The target is a bacterial DUF4304 domain-containing protein, a family whose name marks its function as unknown; the chain used here may be one domain of a larger protein. All the structures below, and every verdict on binding, come from calculation and not from experiment.

Target sequence: MSTTAVSAQLRRQVDQWAKTWLTAKFSRLLELRAQDPGPFNYPIAAFSEWRGKAFYLNVQYRARSRKPEDDFVVRHTRMTLTGFGRLDLAYFRHTDRWFTVYRGLTTAECFREIEENEVFWPTT

The site is a mostly hydrophobic face with charged edges. Strands supply Tyr61, Phe72, Val74, Tyr91, Arg93, Asp96, Phe99 and Val101, and the surrounding loops add Phe40, Asn41, Arg64, His94, Glu118, Val119, Trp121 and Pro122. The binder is a 68-residue minibinder whose third helix supplies most of the modelled interface, with smaller contributions from its N-terminal loop and first helix. The starting design is the first baseline.

Starting binder sequence: MIEVDEEEFAGIIAFFEEYADILPEGYGELYRQVLRSGGELTMEQDYLITRLYYALGYAEEHARRRAR

Predicted structure:
């Protein structure tokens, strides 16, 4: 890890934003799906995690089979620290590959993109 | 625009065809747009395919991709 390692402040900023955003984005949807799941895979949780220098937004799905062993988690959005407080922003594609939409964003720019760009919204 | 290679494009088409009878409303038009594209997708088309993948075939397709 570099001598200017990702500050606890930056990680706190991202974690605090994610908590607020995931609650705002998913709380109503999760309630509605619990009451009326429909015939498809449906979201049952939304959460975030750090894995090294990468921060992920995740959704857990109840599989349409309704077999518990078929439930799955998707990591749909990734912010990767690249130094100097900058982040690369990517979404996960149906090809099992990440697509980097923008490189070198500030945290504020990443947050705005995720909130406003539907590529980062894995379900509605 | 997002280019998908020939194998990926064939996989997308096969996916739509496998689930054709239960596609959510609006996804029939997405399928036709994707066919016409020949493998050059808008970002909107790409993320709509990804949403469909999560809604329908993620567990099965993911298992097939890991086995390849």
């Amino acid at each position: 890890m570099s001598t200017t390692a990702v500050s606890a402040q930056l990680r706190r900023q991202v974690d605090q934003w994610a908590k607020t955003w995931l609650t705002a984005k998913f709380s109503r949807l999760l309630e509605l799906r619990a009451q009326d799941p429909g015939p498809f895979n449906y979201p049952i949780a939304a959460f975030s995690e750090w894995r090294g220098k990468a921060f992920y937004l995740n959704v857990q799905y109840r599989a349409r089979s309704r077999k518990p062993e078929d439930d799955f988690v998707v990591r749909h959005t990734r912010m990767t620290l690249t130094g100097f407080g900058r982040l690369d922003l990517a979404y996960f594609r149906h090809t099992d590959r990440w697509f980097t939409v923008y490189r070198g964003l500030t945290t504020a720019e990443c947050f705005r993109e995720i909130e406003e760009n539907e590529v980062f919204w894995p379900t509605t | 625009m997002i280019e998908v290679d020939e194998e990926e494009f064939a996989g997308i088409i096969a996916f739509f065809e496998e689930y054709a009878d239960i596609l959510p409303e609006g996804y029939g038009e997405l399928y036709r747009q994707v066919l016409r594209s020949g493998g050059e997708l808008t970002m909107e088309q790409d993320y709509l395919i990804t949403r469909l993948y999560y809604a329908l075939g993620y567990a099965e397709e993911h298992a097939r991709r890991r086995a390849r």

## Step 1: D5E/E8L/Y53F

In the baseline, binder Asp5, in the N-terminal loop, only grazes target Arg97. Glu8, on the first helix, rests on target Thr95 and forms a salt bridge with Arg97, while Tyr53, on the third helix, covers target His94. Grafting these three mutations onto the baseline is predicted to loosen its grip on the target. Leu8 still touches Thr95 and Phe53 still covers His94, but Glu5 makes no lasting contact. The likeliest cause is that uncharged Leu8 cannot pair with Arg97. The baseline stays.

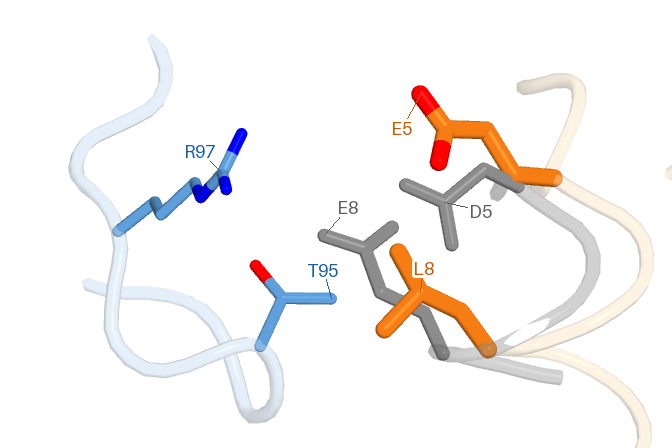
Close-up of D5E and E8L, with the old side chains in gray, the new ones in orange and target residues Thr95 and Arg97 in blue. Here and below, any dashes link polar atoms that lie close in one sampled model; only those that persist from model to model count as bonds in the text.

## Step 2: E44L/Y53V

Binder Glu44, on the third helix, has no stable partner on the target, and Tyr53 lies against target His94. The binder bearing E44L/Y53V is predicted to underperform the baseline, which is kept. Leu44 finds no stable partner either, and Val53 still meets His94. Elsewhere, Glu8 gains a salt bridge with target Arg93 and Tyr47 a hydrogen bond to the backbone of Glu118, but binder Arg51 loses its polar contacts with Glu118 and Trp121. That last loss probably matters most.

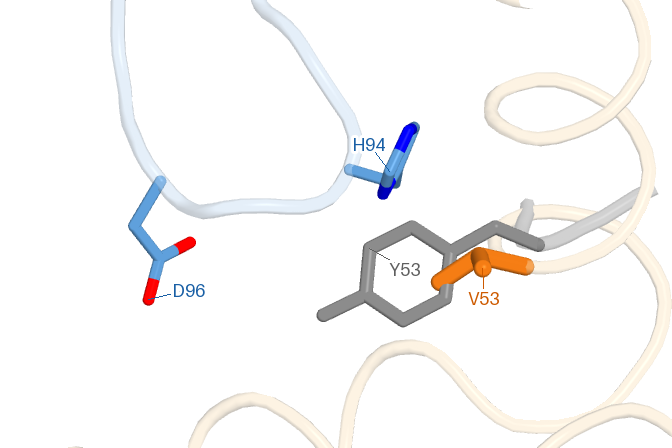
Close-up of Y53V beside target residues His94 and Asp96.

## Step 3: I22V/A55S/L56I

Binder Ile22, in a loop, grazes target Phe40 and Arg64. On the third helix, Ala55 packs against Phe40 and shares backbone hydrogen bonds with target Asn41, while Leu56 covers Phe40 and bonds through its backbone to Arg64. Evaluated together, I22V/A55S/L56I give a binder predicted to bind more weakly than the baseline, which remains in place. Ser55 keeps the Asn41 bonds but leaves Phe40; Ile56 keeps Phe40 but loses the Arg64 bond. Tyr54 also comes away from target Pro122, although Arg51 reaches Thr124 and Ala59 reaches Phe72. Perhaps the branched shape of isoleucine suits position 56 less well than leucine.

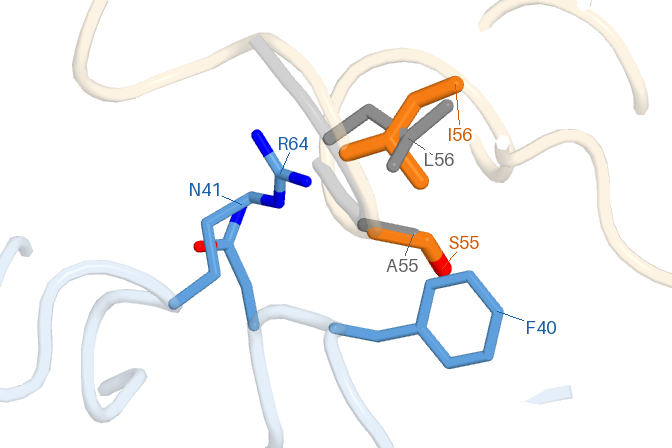
Close-up of A55S and L56I beside target residues Phe40, Asn41 and Arg64.

## Step 4: I2V/G57L

Binder Ile2, near the N-terminus, packs against target Phe99, and Gly57, on the third helix, brushes Asn41. The comment attached to I2V/G57L is that the pair seems, by prediction, to hurt binding, so the baseline does not change. Val2 leaves Phe99 and only brushes Arg93, and Leu57 settles on nothing. Ala59 gains Phe72, but Met43 loses Val119 and Arg51 loses both its bonds with Glu118. The shorter valine probably gives up useful hydrophobic contact, though G57L may share the blame.

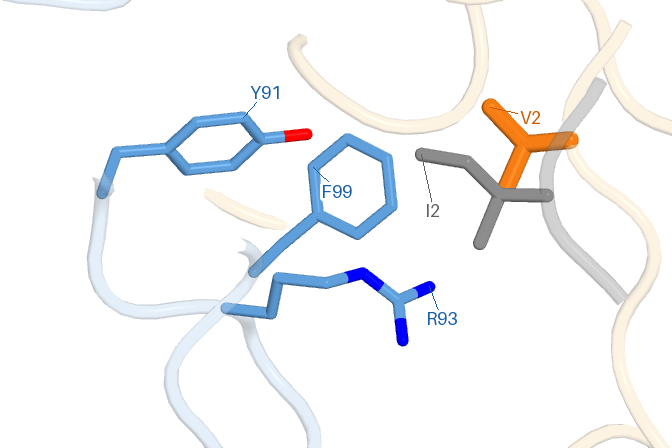
Close-up of I2V beside target residues Tyr91, Arg93 and Phe99.

## Step 5: V4Q/A59I

Binder Val4, in the N-terminal loop, skims target Arg93, and Ala59, late in the third helix, skims Asp70. With V4Q/A59I, the binder is predicted to grip the target worse, and the baseline is retained. Yet both new residues gain contacts: Gln4 forms a hydrogen bond with Arg93, and Ile59 packs on Phe72. The contacts do not explain this result.

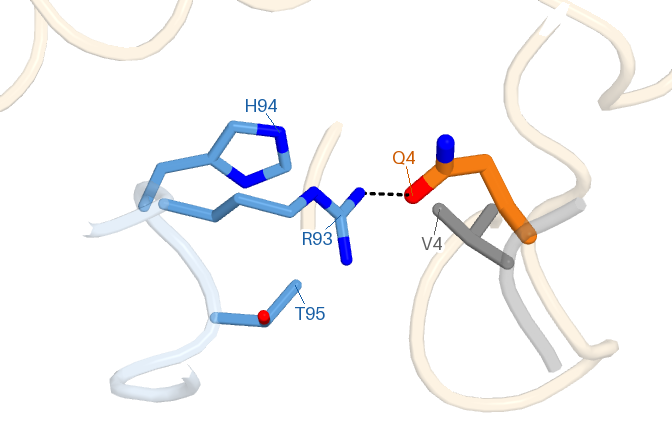
Close-up of V4Q beside target residues Arg93, His94 and Thr95.

## Step 6: Y47A/A55K

On the binder's third helix, Tyr47 packs on target Glu118 and Val119, while Ala55 touches Phe40 and holds Asn41 through its backbone. Grafting Y47A/A55K onto the baseline is predicted to leave its grip about unchanged, and the baseline is not replaced. Ala47 keeps Val119 but loses Glu118. Lys55 keeps the Asn41 bonds but not the Phe40 contact. Met43 also loses Val119, while Glu8 gains a salt bridge with Arg93 and Ala59 gains Phe72. These gains may offset the losses.

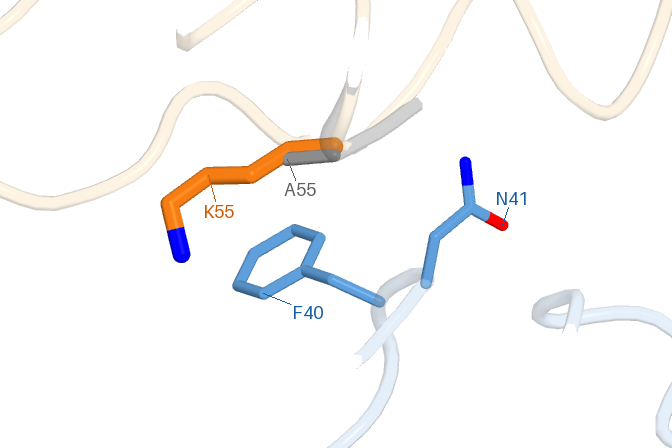
Close-up of A55K beside target residues Phe40 and Asn41.

## Step 7: P24Q/L56I

Two binder residues that meet target Phe40 change here: Pro24, in a loop, and Leu56, on the third helix, which also bonds through its backbone to Arg64. The binder bearing P24Q/L56I is predicted to underperform the baseline, which carries on. Gln24 loses its hold on Phe40, whereas Ile56 keeps both contacts. Ile22 now packs on Phe40 and Ala59 on Phe72, but Thr50 loses Arg93 and Arg51 loses its salt bridge with Glu118. Polar glutamine is probably a poorer match than proline for an aromatic ring.

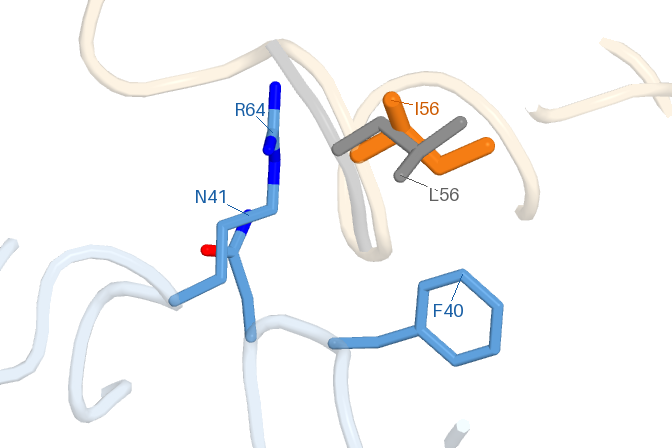
Close-up of L56I beside target residues Phe40, Asn41 and Arg64.

## Step 8: D46N/Y54M/L56D

All three positions lie on the binder's third helix. Asp46 forms a salt bridge with target Arg93 and hydrogen bonds with Tyr91 and His94. Tyr54 packs on Tyr61, Val74 and Pro122 and bonds through its backbone to Asn41. Leu56 covers Phe40 and bonds through its backbone to Arg64. Evaluated as a set, D46N/Y54M/L56D is predicted to bind far more weakly than the baseline, which stands. The model offers no trustworthy arrangement of the complex, so new contacts cannot be read. One plausible factor is that neutral Asn46 cannot pair with Arg93, but the three effects are not separable.

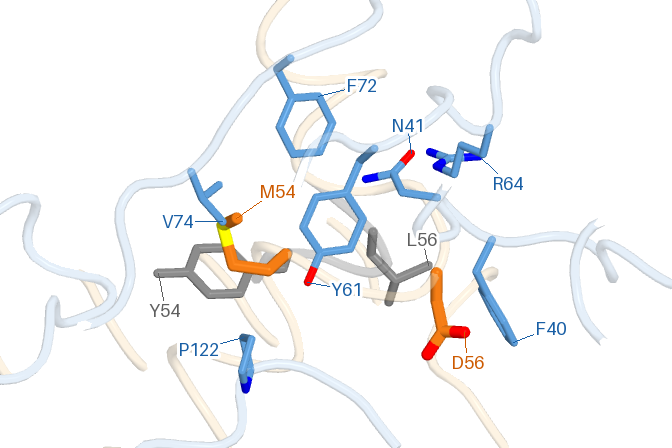
Close-up of Y54M and L56D, laid onto the earlier design's pose, beside target residues including Phe40, Tyr61, Arg64, Phe72, Val74 and Pro122.

## Step 9: R51Y/A55L

Binder Arg51, on the third helix, forms a salt bridge with target Glu118, hydrogen bonds to the backbone of Glu118 and Trp121, and packs on Pro122. Ala55 touches Phe40 and bonds to Asn41. The comment attached to R51Y/A55L is that it seems, on the prediction, to hurt binding; the baseline is unchanged. Leu55 retains all of its predecessor's contacts, but Tyr51 packs only on Thr123. Tyr54 swaps Pro122 for His76, and Met43 loses Val119. The missing positive charge opposite Glu118 is the likely reason.

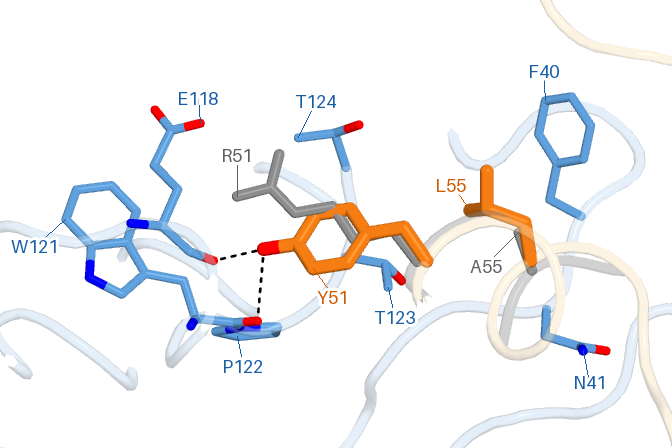
Close-up of R51Y and A55L beside target residues including Phe40, Asn41, Glu118, Trp121, Pro122 and Thr123.

## Step 10: I2M/Y47E/R51V

Binder Ile2 packs on target Phe99, Tyr47 on Glu118 and Val119, and Arg51 holds Glu118, Trp121 and Pro122. With I2M/Y47E/R51V, the binder is predicted to grip the target far worse, and the baseline persists. No dependable pose emerges, so the new contacts stay unknown. Near acidic Glu118, the mutations remove a positive charge and add a negative one, a change likely to be unfavorable.

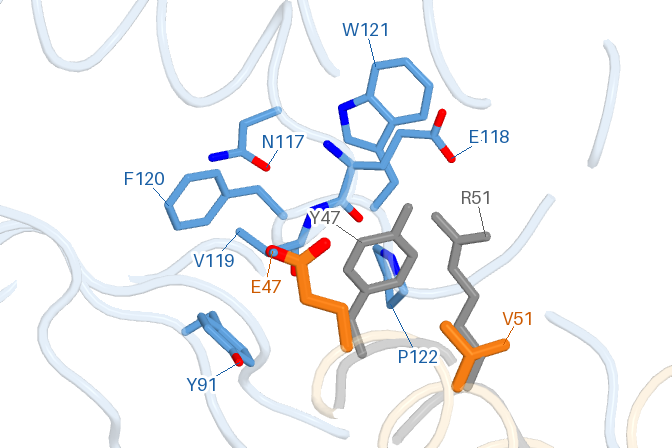
Close-up of Y47E and R51V, laid onto the earlier design's pose, beside target residues including Tyr91, Glu118, Val119, Trp121 and Pro122.

## Step 11: Y47R/Y53V

Binder Tyr47 lies on target Glu118 and Val119, and Tyr53 lies on His94. Grafting Y47R/Y53V onto the baseline is predicted to loosen its grip, so the baseline holds. Arg47 keeps both contacts and adds a salt bridge with Glu118, Val53 stays on His94, and Asp5 gains a salt bridge with Arg97. Against this, Thr50 loses Arg93 and Arg51 loses its hydrogen bond to the backbone of Glu118. Two positive side chains sharing one acidic residue may be less effective than one well-placed arginine.

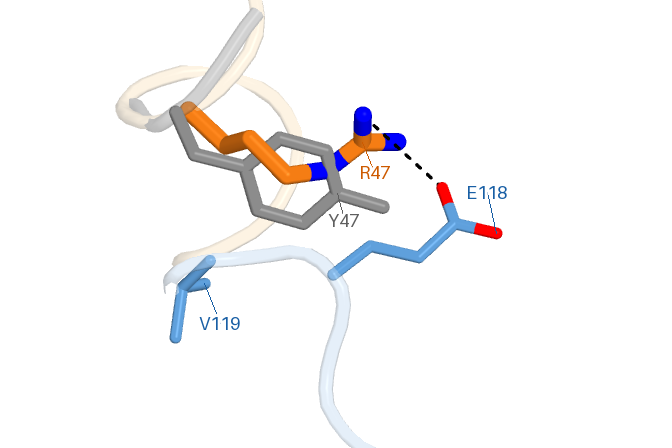
Close-up of Y47R beside target residues Glu118 and Val119.

## Step 12: T50S/Y54F

Binder Thr50 packs on target Arg93 and His94 and forms a hydrogen bond to the backbone of His94. Tyr54 packs on Tyr61, Val74 and Pro122, with its backbone bonded to Asn41. The binder bearing T50S/Y54F is predicted to underperform the baseline, which is kept. Ser50 preserves every contact; Phe54 trades Pro122 for Phe92. Glu8 gains Arg93 and Ala59 gains Phe72, but Met43 loses Val119 and Arg51 loses its hydrogen bonds to the backbone of Glu118 and Trp121. Those lost hydrogen bonds are the likeliest cause, and neither mutation can be singled out.

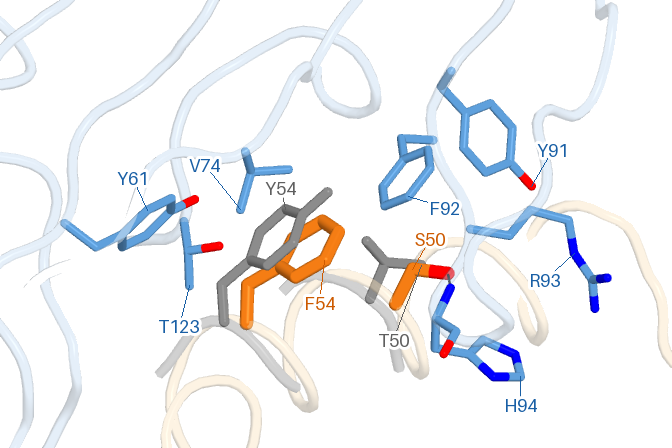
Close-up of T50S and Y54F beside target residues including Tyr61, Val74, Phe92, Arg93 and His94.

## Step 13: D46Q/Y54H

Binder Asp46 pairs with target Arg93 and bonds with Tyr91 and His94; Tyr54 fills the area around Tyr61, Val74 and Pro122. Evaluated together, D46Q/Y54H give a binder predicted to bind far more weakly than the baseline, which remains. Again no reliable pose is available from which to read contacts. Like Asn46 in step 8, Gln46 is polar but uncharged, so a lost salt bridge with Arg93 may contribute, alongside whatever His54 does.

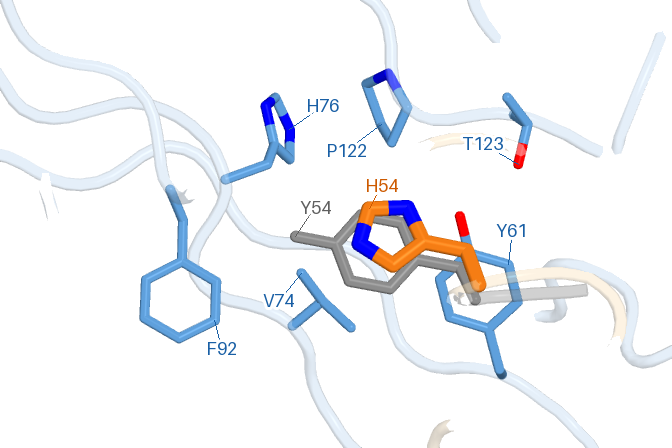
Close-up of Y54H beside target residues including Tyr61, Val74, His76, Phe92 and Pro122.

## Step 14: L56M/R65H

Binder Leu56 covers target Phe40 and bonds through its backbone to Arg64. Arg65, towards the end of the third helix, forms a salt bridge with Asp96, a hydrogen bond to the backbone of His94 and a contact with Thr95. The comment attached to L56M/R65H is that it seems, by prediction, to hurt binding badly; the baseline continues. Met56 keeps Phe40 but not the Arg64 bond, and His65 has no lasting contact. Arg51 loses its salt bridge with Glu118, despite gains by Glu8 at Arg93 and Ala59 at Phe72. The lost charge pairing with Asp96 is a probable contributor.

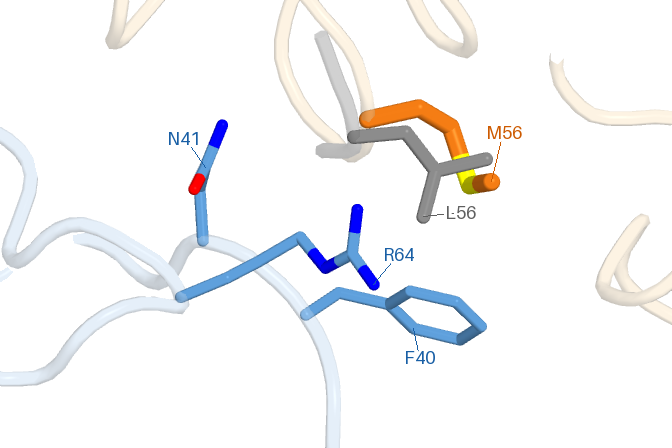
Close-up of L56M beside target residues Phe40, Asn41 and Arg64.

## Step 15: E44L/Y47A/A55M

Binder Glu44 has no stable partner, Tyr47 packs on target Glu118 and Val119, and Ala55 touches Phe40 while bonding to Asn41. With E44L/Y47A/A55M, the binder is predicted to grip the target better, and it becomes the new baseline. Leu44 now packs on Glu118, Ala47 keeps Val119, and Met55 retains all the contacts of Ala55. Ala59 also gains Phe72. Removing a negative charge close to Glu118 may help, but the three mutations arrive together and none can claim the credit.

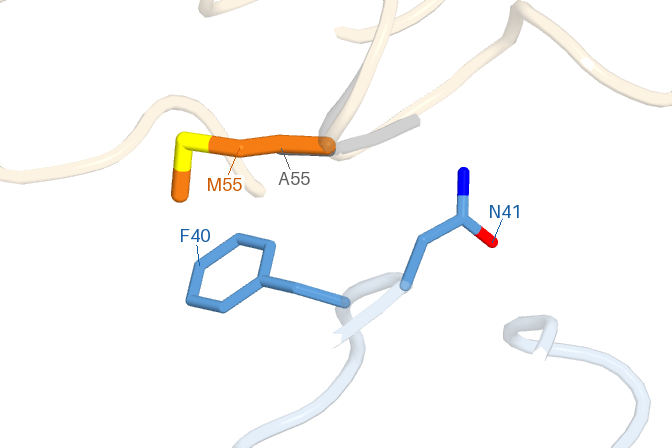
Close-up of A55M beside target residues Phe40 and Asn41.

## Step 16: E8T/M55Q

In the new baseline, binder Glu8 packs on target Thr95 without a steady salt bridge, and Met55 covers Phe40 and bonds to Asn41. Grafting E8T/M55Q onto it is predicted to leave its grip about the same, and the baseline is not replaced. Thr8 only skims His94 and Thr95. Gln55 gives up Phe40 but keeps the Asn41 bonds, and Asp46 no longer packs on Arg93. The surviving backbone bonds at position 55 may explain the tolerance.

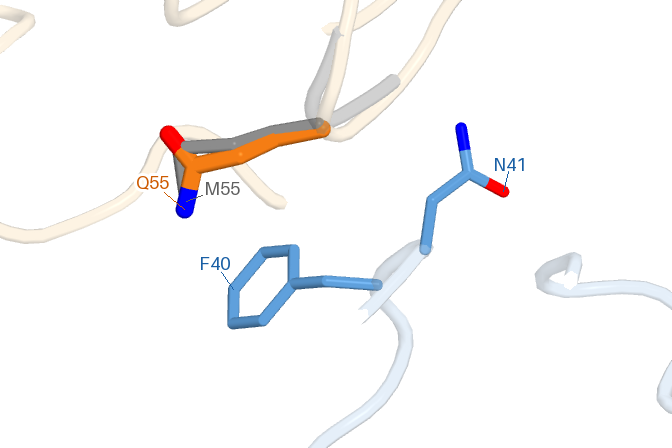
Close-up of M55Q beside target residues Phe40 and Asn41.

## Step 17: I22F/Y58W

Binder Ile22 skims target Phe40 and Arg64, and Tyr58, on the third helix, packs on Phe72 and Val74. The binder bearing I22F/Y58W is predicted to perform about like the baseline, which stays. Phe22 packs on Pro39, Phe40 and Arg64, and Trp58 adds Phe92 to its predecessor's contacts, while Ala59 loses Phe72. Trading one aromatic for another at position 58 probably preserves the character of that patch, but the extra contacts bring no predicted gain.

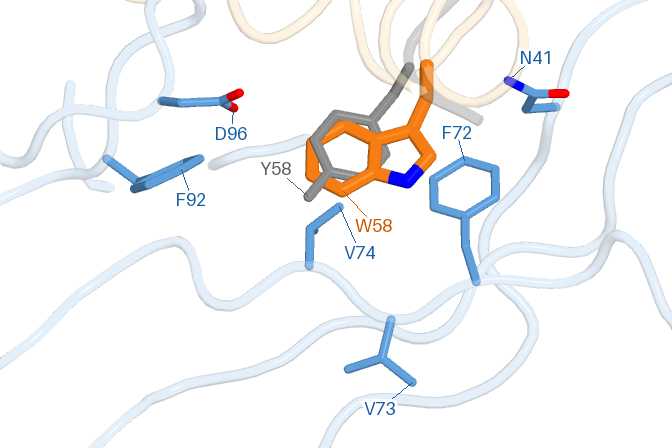
Close-up of Y58W beside target residues including Phe72, Val74, Phe92 and Asp96.

## Step 18: E8Q/R51W/L56R

Binder Glu8 packs on target Thr95, Arg51 holds Glu118, Trp121 and Pro122, and Leu56 covers Phe40. Evaluated as a set, E8Q/R51W/L56R is predicted to bind far more weakly than the baseline, which is retained. The complex has no credible modelled pose. Placing a charged arginine where leucine meets Phe40 is a likely problem, and Trp51 also lacks the charge that pairs with Glu118.

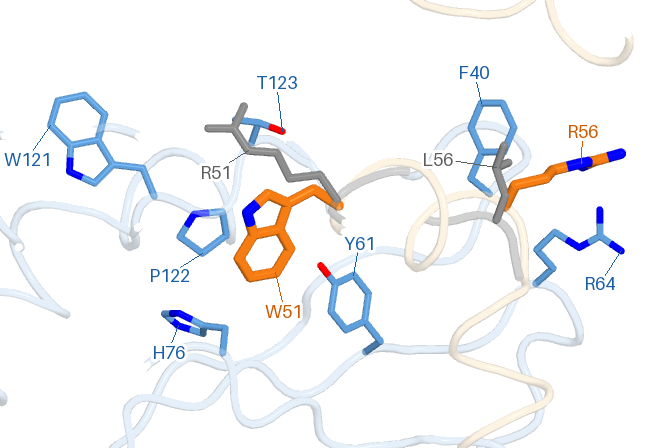
Close-up of R51W and L56R beside target residues including Phe40, Arg64, His76, Trp121 and Pro122.

## Step 19: M43I/Y54F

Binder Met43, on the third helix, packs on target Phe99 and Val101. Tyr54 packs on Tyr61, Val74 and Pro122, with its backbone bonded to Asn41. The comment attached to M43I/Y54F is that it seems, by prediction, to help binding, and this binder becomes the baseline. Ile43 reaches Tyr91, Phe99 and Val119. Phe54 keeps its predecessor's contacts and adds His76 and Phe92. Tyr53 gains a hydrogen bond with Asp96, and Leu56 a contact with Arg64. Broader hydrophobic contact is the likely reason, although the split between the two mutations is unknown.

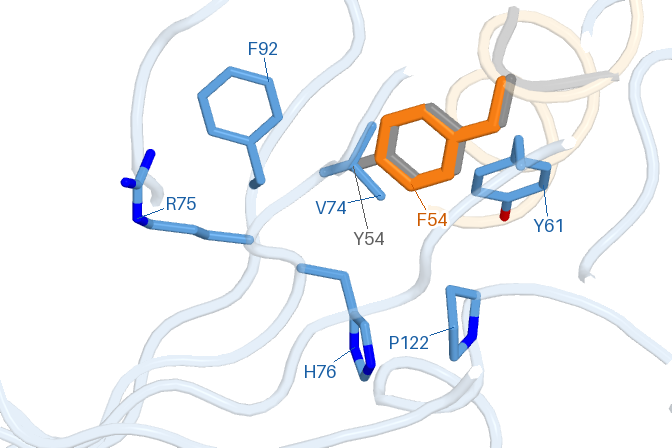
Close-up of Y54F beside target residues including Tyr61, Val74, His76, Phe92 and Pro122.

## The resulting design

The last baseline is the best design overall. It carries M43I, E44L, Y47A, Y54F and A55M, and is predicted to bind far better than the starting design, with a confidently modelled interface.

Final binder sequence: MIEVDEEEFAGIIAFFEEYADILPEGYGELYRQVLRSGGELTILQDALITRLYFMLGYAEEHARRRAR

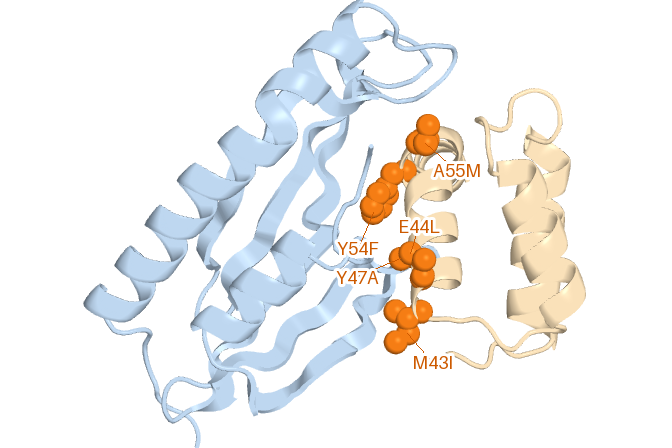
The whole final complex, with the target in pale blue, the binder in pale orange and the side chains that differ from the start as orange spheres.

## What this target wants from a binder

The predictions favor a third helix with a hydrophobic face and charges at set places. Against target Phe40, position 56 favors leucine: isoleucine, methionine, aspartate and arginine all appear only in weaker predicted binders, though always with other mutations. Position 55 is more forgiving, since its backbone bonds to Asn41 survive every change whose contacts can be read. Position 54 favors a large aromatic ring among Tyr61, Val74 and Phe92; phenylalanine appears in one weaker and one stronger combination, so its benefit depends on its company or remains unproven. Isoleucine at 43, leucine at 44 and alanine at 47 belong to the best design, but none is tested alone.

The charged positions look less negotiable. Arg51 faces Glu118, and tyrosine, valine and tryptophan there all accompany losses. Asp46 faces Arg93, and its neutral replacements accompany large ones. Arg65 faces Asp96, where histidine is tried once, also with a large loss. The modelled evidence therefore advises against neutralizing these pairs, putting a charge at position 56, or adding a negative charge near Glu118. It also counsels caution at Tyr53, where phenylalanine and valine appear only in weaker combinations. Finally, an added contact is not a guarantee: steps 5 and 17 both gain some without any predicted improvement.